# Shaping a minibinder against bacterial shikimate kinase

The target, a bacterial shikimate kinase: MIMKKNTFKFNNNRSIVLIGMMGVGKTSIGKLLSNETLLPFYDSDNEIESALDLSIKDIFEKYGENYFRNKEVEIFESLINREQSIIASGGGSFVNQKTQKKIKENCISIWLNASEETLLERLKNTTKRPLLDVDNRKEILLSLLKEREREYSKANIEIIVDGLDKSLIIKKILKSLEDYFIIDKQ

The starting design, a 63-residue minibinder with three helices: QSDSFSFPAALWALLRILDENPGNERVSRLVGEAFRLLKKYREEGDKEKGREVFREFLREVSQ

Predicted starting complex, target first:
Amino acid sequence: MIMKKNTFKFNNNRSIVLIGMMGVGKTSIGKLLSNETLLPFYDSDNEIESALDLSIKDIFEKYGENYFRNKEVEIFESLINREQSIIASGGGSFVNQKTQKKIKENCISIWLNASEETLLERLKNTTKRPLLDVDNRKEILLSLLKEREREYSKANIEIIVDGLDKSLIIKKILKSLEDYFIIDKQ
Amino acid sequence: QSDSFSFPAALWALLRILDENPGNERVSRLVGEAFRLLKKYREEGDKEKGREVFREFLREVSQ
Repeated sequence: MIMKKNTFKFNNNRSIVLIGMMGVGKTSIGKLLSNETLLPFYDSDNEIESALDLSIKDIFEKYGENYFRNKEVEIFESLINREQSIIASGGGSFVNQKTQKKIKENCISIWLNASEETLLERLKNTTKRPLLDVDNRKEILLSLLKEREREYSKANIEIIVDGLDKSLIIKKILKSLEDYFIIDKQ
Repeated sequence: QSDSFSFPAALWALLRILDENPGNERVSRLVGEAFRLLKKYREEGDKEKGREVFREFLREVSQ
């Protein structure tokens, strides 16, 4: 264990929010980071679904996108007001300006930055392999990537994940957080 | 209206629905058709048509 468990709690109460494209590993990295830091883990999309007892798809269908984005802001506000935690955000959360503002003001945001090639490689390794699904997912994913990188680059910390396994990604995250807290300690 | 439709959000929803319905040929076809039209209307700057496409897609995928 690289980092002792109390560094974050002693000098900084801000939650850590993982930002990035769908498929970049925010949930799995978030859970591993939670284990290393002993901070609780939340997935913001799961929290929205639990609060409404509906899937994200059903929320969009029944109430529309605007309702979902407003609820998203509310859920982040609730999570920020809980104990210090690791939060995996939905891919659209940091693009929502109200949510982005809450995160920037109250959290340490970490962009898990994956190249086109890395995202496509992860797509090919899914457990389901219907050809039409793969083609559609590829085209939509690439379109979303082009539109979201500008906003994701506003995160506090950038971790390039290309070519790294999860163990190395966690080590890089912990090192970046230590450096961030050292500057903040002054 | 000011808070309504955005093309990126619609595309994110398409991707999510596709992932939630693995191997469903009808859903895959509907997603592909919706994406093609959303891409077209985004290029034309026609948010109202984009909204109509997305609403119809949601209606059809719910059947």

The site on the target has two hydrophobic patches, one formed by I56, F60 and F68, the other by M22, I140, L141 and L144. Charged residues accompany them, including D45, E49, E65, R137, E139 and E147.

The binder's first helix spans both patches, using W12, A13 and L15. Its second helix lies against the target's D133–E147 stretch, and its third meets target K57, F60 and E61. Every structure and binding outcome here is a computed prediction, with no laboratory measurement behind it.

## Round 1: A13V

A13V makes a far better predicted binder than the starting design and becomes the running best. Both side chains rest against target F60 from helix 1, but valine's two extra methyl groups probably fit more snugly against the aromatic ring. Binder D19 also picks up a contact with target M22.

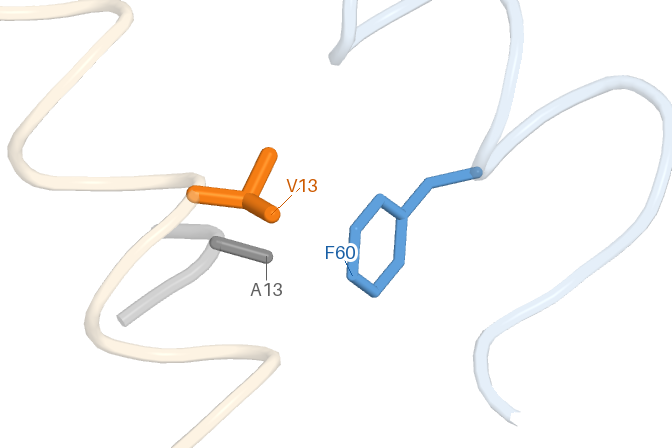
A13V beside target F60, with the old side chain in gray, the new one in orange and the target in blue. Each close-up shows one of several predicted models, with close polar atoms joined by dashes; the text goes by what most predictions agree on, which may be fewer bonds.

## Round 2: S4L/L15R

S4L/L15R is expected to reduce affinity sharply, and the pair is dropped. Binder S4 only grazes the target, whereas L15 nestles among target M22, R137, I140 and L141. The variant cannot be placed reliably, so its contacts are unknown. A positive charge in a greasy pocket beside target R137 is the likelier problem, though neither replacement is tested alone.

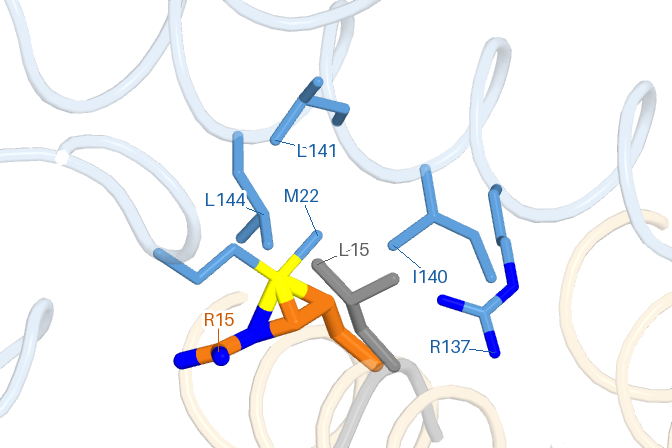
L15R with target M22, R137, I140, L141 and L144.

## Round 3: F35S/V61S

With F35S/V61S, predicted binding stays about the same, and the running best stands. In helix 2, F35 lies against target E139 and I140, while serine reaches only I140. Binder position 61 brushes target K57 either way. Neither larger side chain appears essential here.

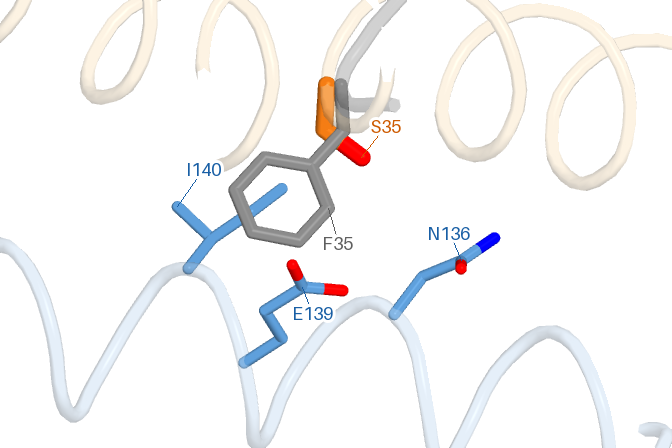
F35S with target N136, E139 and I140.

## Round 4: S28F/V31I

S28F/V31I leaves the modelled interaction essentially unchanged and is not kept. Phenylalanine settles against target R129 and D133, where serine makes only glancing contacts, and binder position 31 still skims target I140. An aromatic ring may gain little from such charged surroundings.

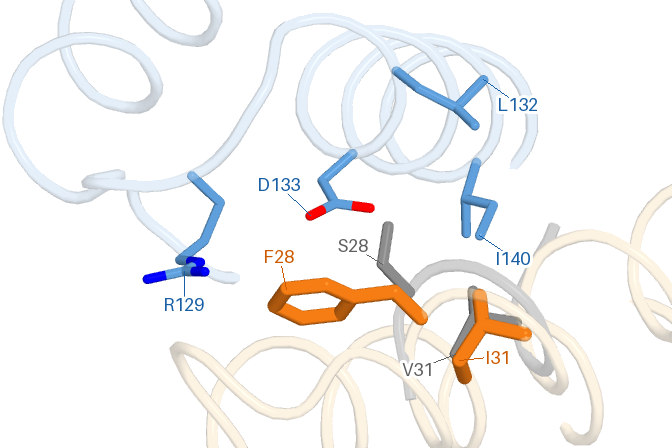
S28F/V31I with target R129, L132, D133 and I140.

## Round 5: F35H

F35H has little effect on expected affinity, so phenylalanine stays. Histidine covers the same target residues, E139 and I140, suggesting that one ring can stand in for the other. Elsewhere, binder W12 gains contact with target M22, while binder R42 loses its hydrogen bond to target S143.

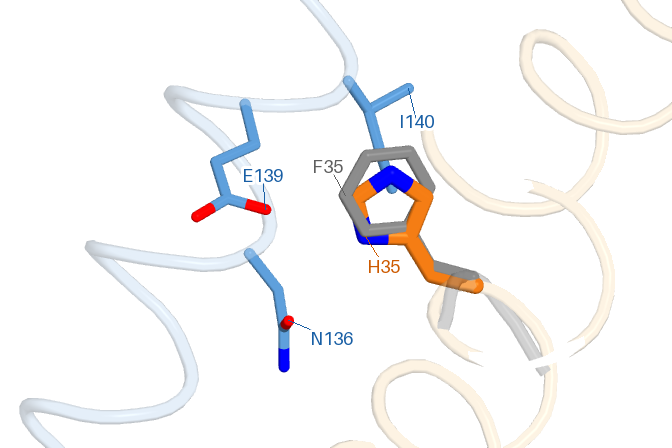
F35H with target N136, E139 and I140.

## Round 6: Q1N/S2P

The modelled interaction gets stronger with Q1N/S2P, and both replacements join the running best. At the binder's N terminus, Q1 has no consistent partner and S2 hardly reaches target N66. Afterwards, N1 brushes target Y63 and G64, P2 leans on Y63, and binder S4 gains a hydrogen bond to the backbone of target N66. Proline pairs well with aromatic rings and may also steady the loop, although its share of the gain is not isolated.

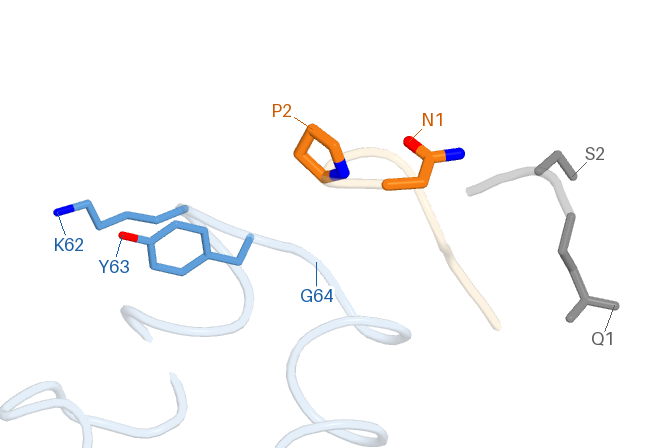
Q1N/S2P with target K62, Y63 and G64, the old binder superimposed on the new pose.

## Round 7: F35H

On the updated running best, F35H gives a comparable predicted binder and is set aside. Histidine again matches phenylalanine's contacts with target E139 and I140, without adding a hydrogen bond.

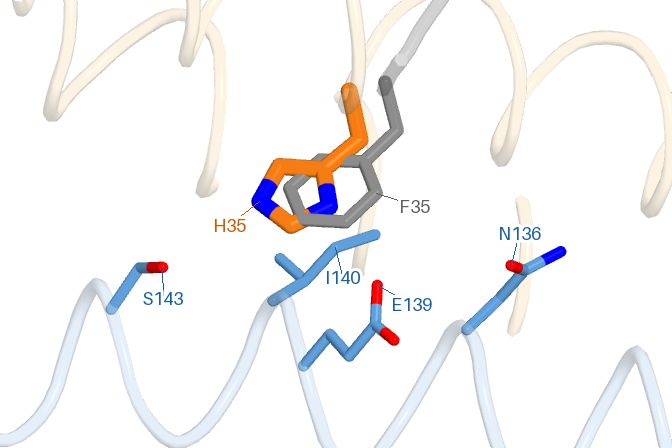
F35H with target N136, E139, I140 and S143.

## Round 8: L11A/I17V

Expected affinity holds roughly level with L11A/I17V, and neither is carried forward. Both helix 1 side chains shrink yet keep their partners, target L144 and K57 respectively, so their full bulk seems dispensable. Binder V61 gains contact with target K57, while binder S4 loses its new hydrogen bond.

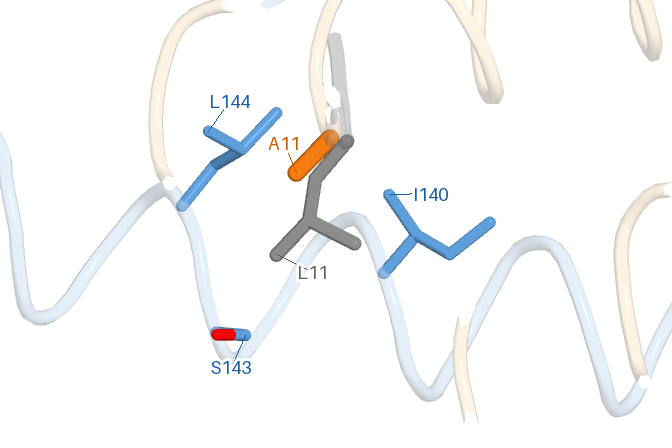
L11A with target I140, S143 and L144.

## Round 9: S6T/F35H

S6T/F35H is expected to enhance affinity, and this design becomes the running best. In the binder's opening loop, threonine preserves serine's backbone and side-chain hydrogen bonds to target E65 and adds packing against it. Binder H35 still covers target E139 and I140, but now also hydrogen-bonds to N136. Binder L11 gains contact with target I140.

Only S6T separates this design from the one in round 7, which points to threonine. Its extra methyl group may help directly, or it may work together with histidine.

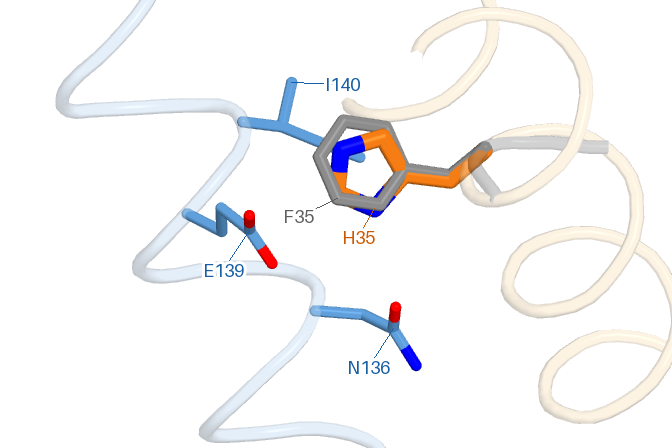
F35H with target N136, E139 and I140.

## Round 10: L11P/K39N

L11P/K39N produces a far poorer predicted binder and is discarded. Binder position 11 trades target I140 for L144, and asparagine at 39 loses lysine's salt bridge to target E139. Since alanine is tolerated at 11 in round 8, lost bulk is an unlikely explanation. Proline may distort helix 1, but that cannot be separated from the missing charge pair.

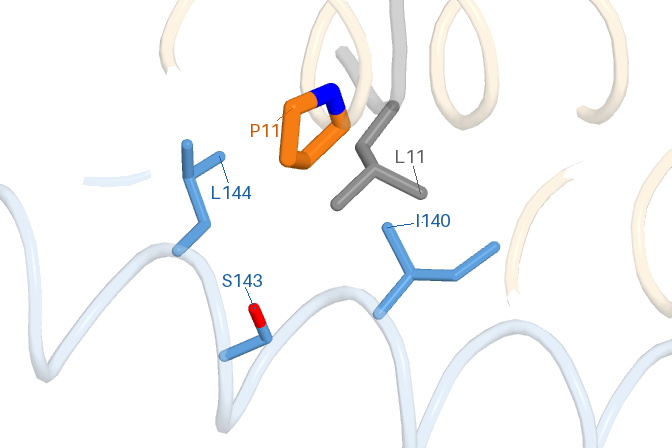
L11P with target I140, S143 and L144.

## Round 11: F5Y/T6S

With F5Y/T6S, the modelled interaction gets weaker, so F5 and T6 remain. Either ring at binder position 5 scarcely meets target E65. Serine retains the hydrogen bonds to E65 but loses the packing, and binder S4 rearranges its contacts. This fits a useful role for threonine's methyl group, though tyrosine may share responsibility.

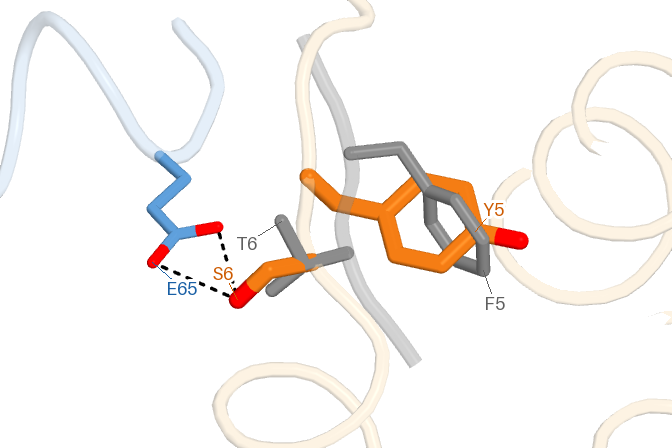
F5Y/T6S beside target E65.

## Round 12: V13I/H35Q

V13I/H35Q is a poorer predicted binder, and the running best is unchanged. Isoleucine still touches target F60, but binder L58 shifts from that ring to target K57, perhaps a sign of crowding. Glutamine keeps histidine's packing while hydrogen-bonding to target E139 instead of N136. The contacts do not settle which replacement is costly.

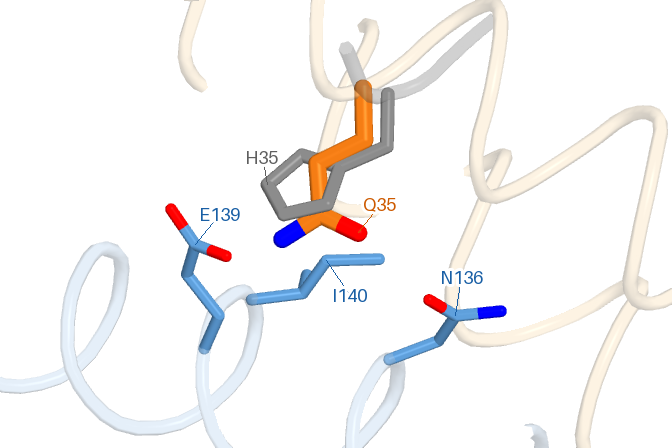
H35Q with target N136, E139 and I140.

## Round 13: R16K/H35F

R16K/H35F is expected to reduce affinity and is not adopted. Binder R16 lies along target M22 and I56 and forms salt bridges with D45 and E49. Lysine keeps the packing but neither bridge, plausibly because it lacks arginine's reach and broad charged tip. Phenylalanine also gives up the hydrogen bond to target N136, so both replacements could contribute.

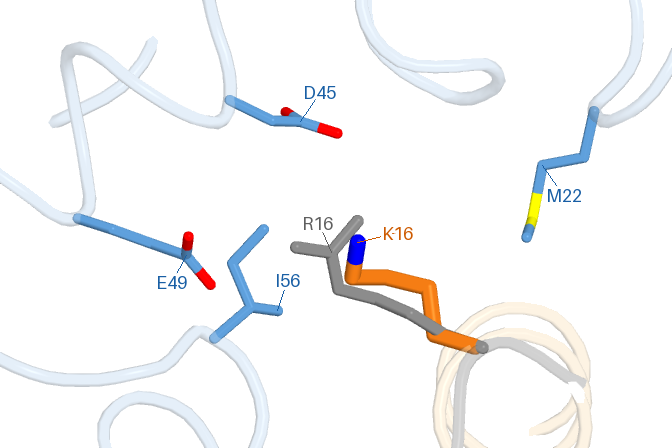
R16K with target M22, D45, E49 and I56.

## Round 14: R55Q

Predicted binding is much the same with R55Q, and arginine is retained. This helix 3 position goes from no lasting contact to a light touch on target F60 and E61, probably too peripheral to matter.

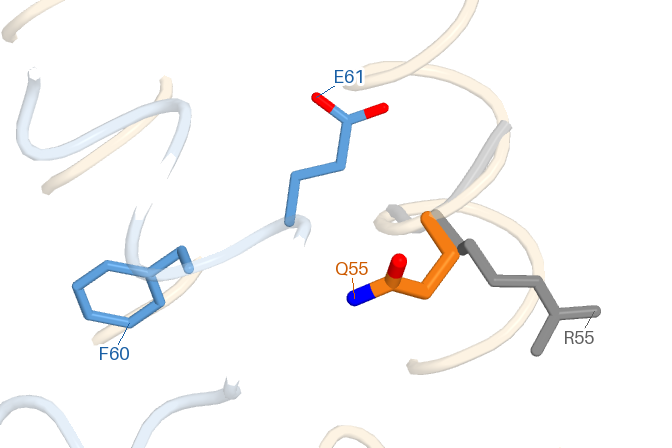
R55Q with target F60 and E61.

## Round 15: E25D/K39G

E25D/K39G weakens the modelled interaction, and both are left behind. Binder E25 has no regular partner, and aspartate only skims target P130. Glycine removes the salt bridge to target E139 and may loosen helix 2. Both variants lacking K39 fare worse, suggesting that it matters, although each carries a second replacement.

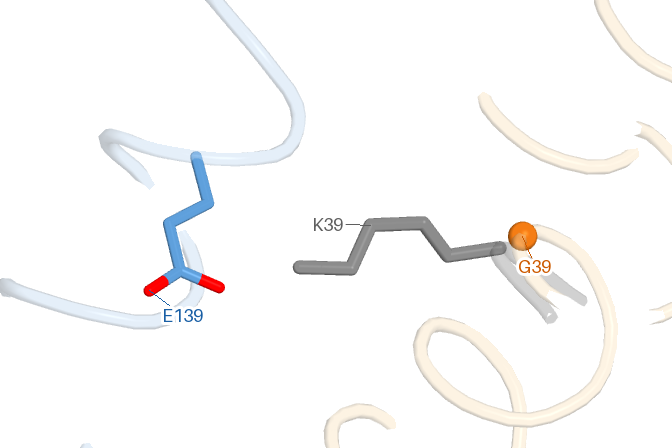
K39G beside target E139.

## The final design

The overall best comes from round 9: NPDSFTFPAALWVLLRILDENPGNERVSRLVGEAHRLLKKYREEGDKEKGREVFREFLREVSQ

It carries Q1N/S2P/S6T/A13V/F35H and is a far better predicted binder than the starting design, with a confidently modelled interface.

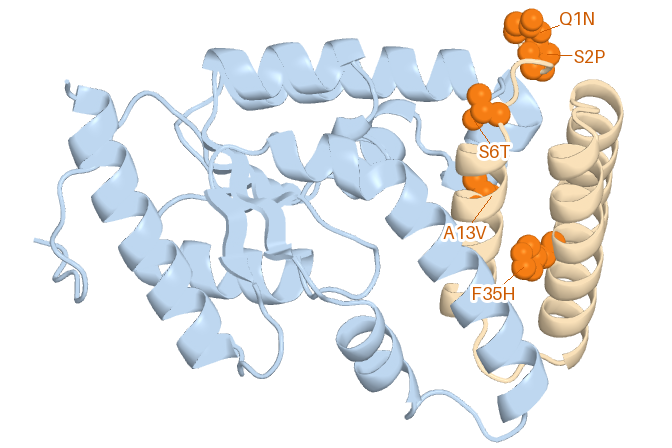
The final complex, with the target in pale blue, the binder in pale orange and side chains that differ from the start as orange spheres.

## What this target wants from a binder

The predictions favor a hydrophobic face on helix 1: W12 against target I56, F60 and F68, valine at 13 against F60, and L15 among target M22, I140 and L141. Valine has the clearest support, while W12's role is inferred from contacts alone.

Around that face, they favor complementary charges: binder R16 with target D45 and E49, binder D19 with target R137, and binder K39 and R42 with target E139 and E147. At the edges, the preferred design sets P2 against target Y63, T6 against target E65 and H35 beside target N136, though histidine alone brings no predicted gain.

Extra bulk at binder positions 28 and 31 appears to offer little. On the evidence of paired replacements, the predictions argue against arginine at 15, proline at 11, and giving up the salt bridges at 16 and 39.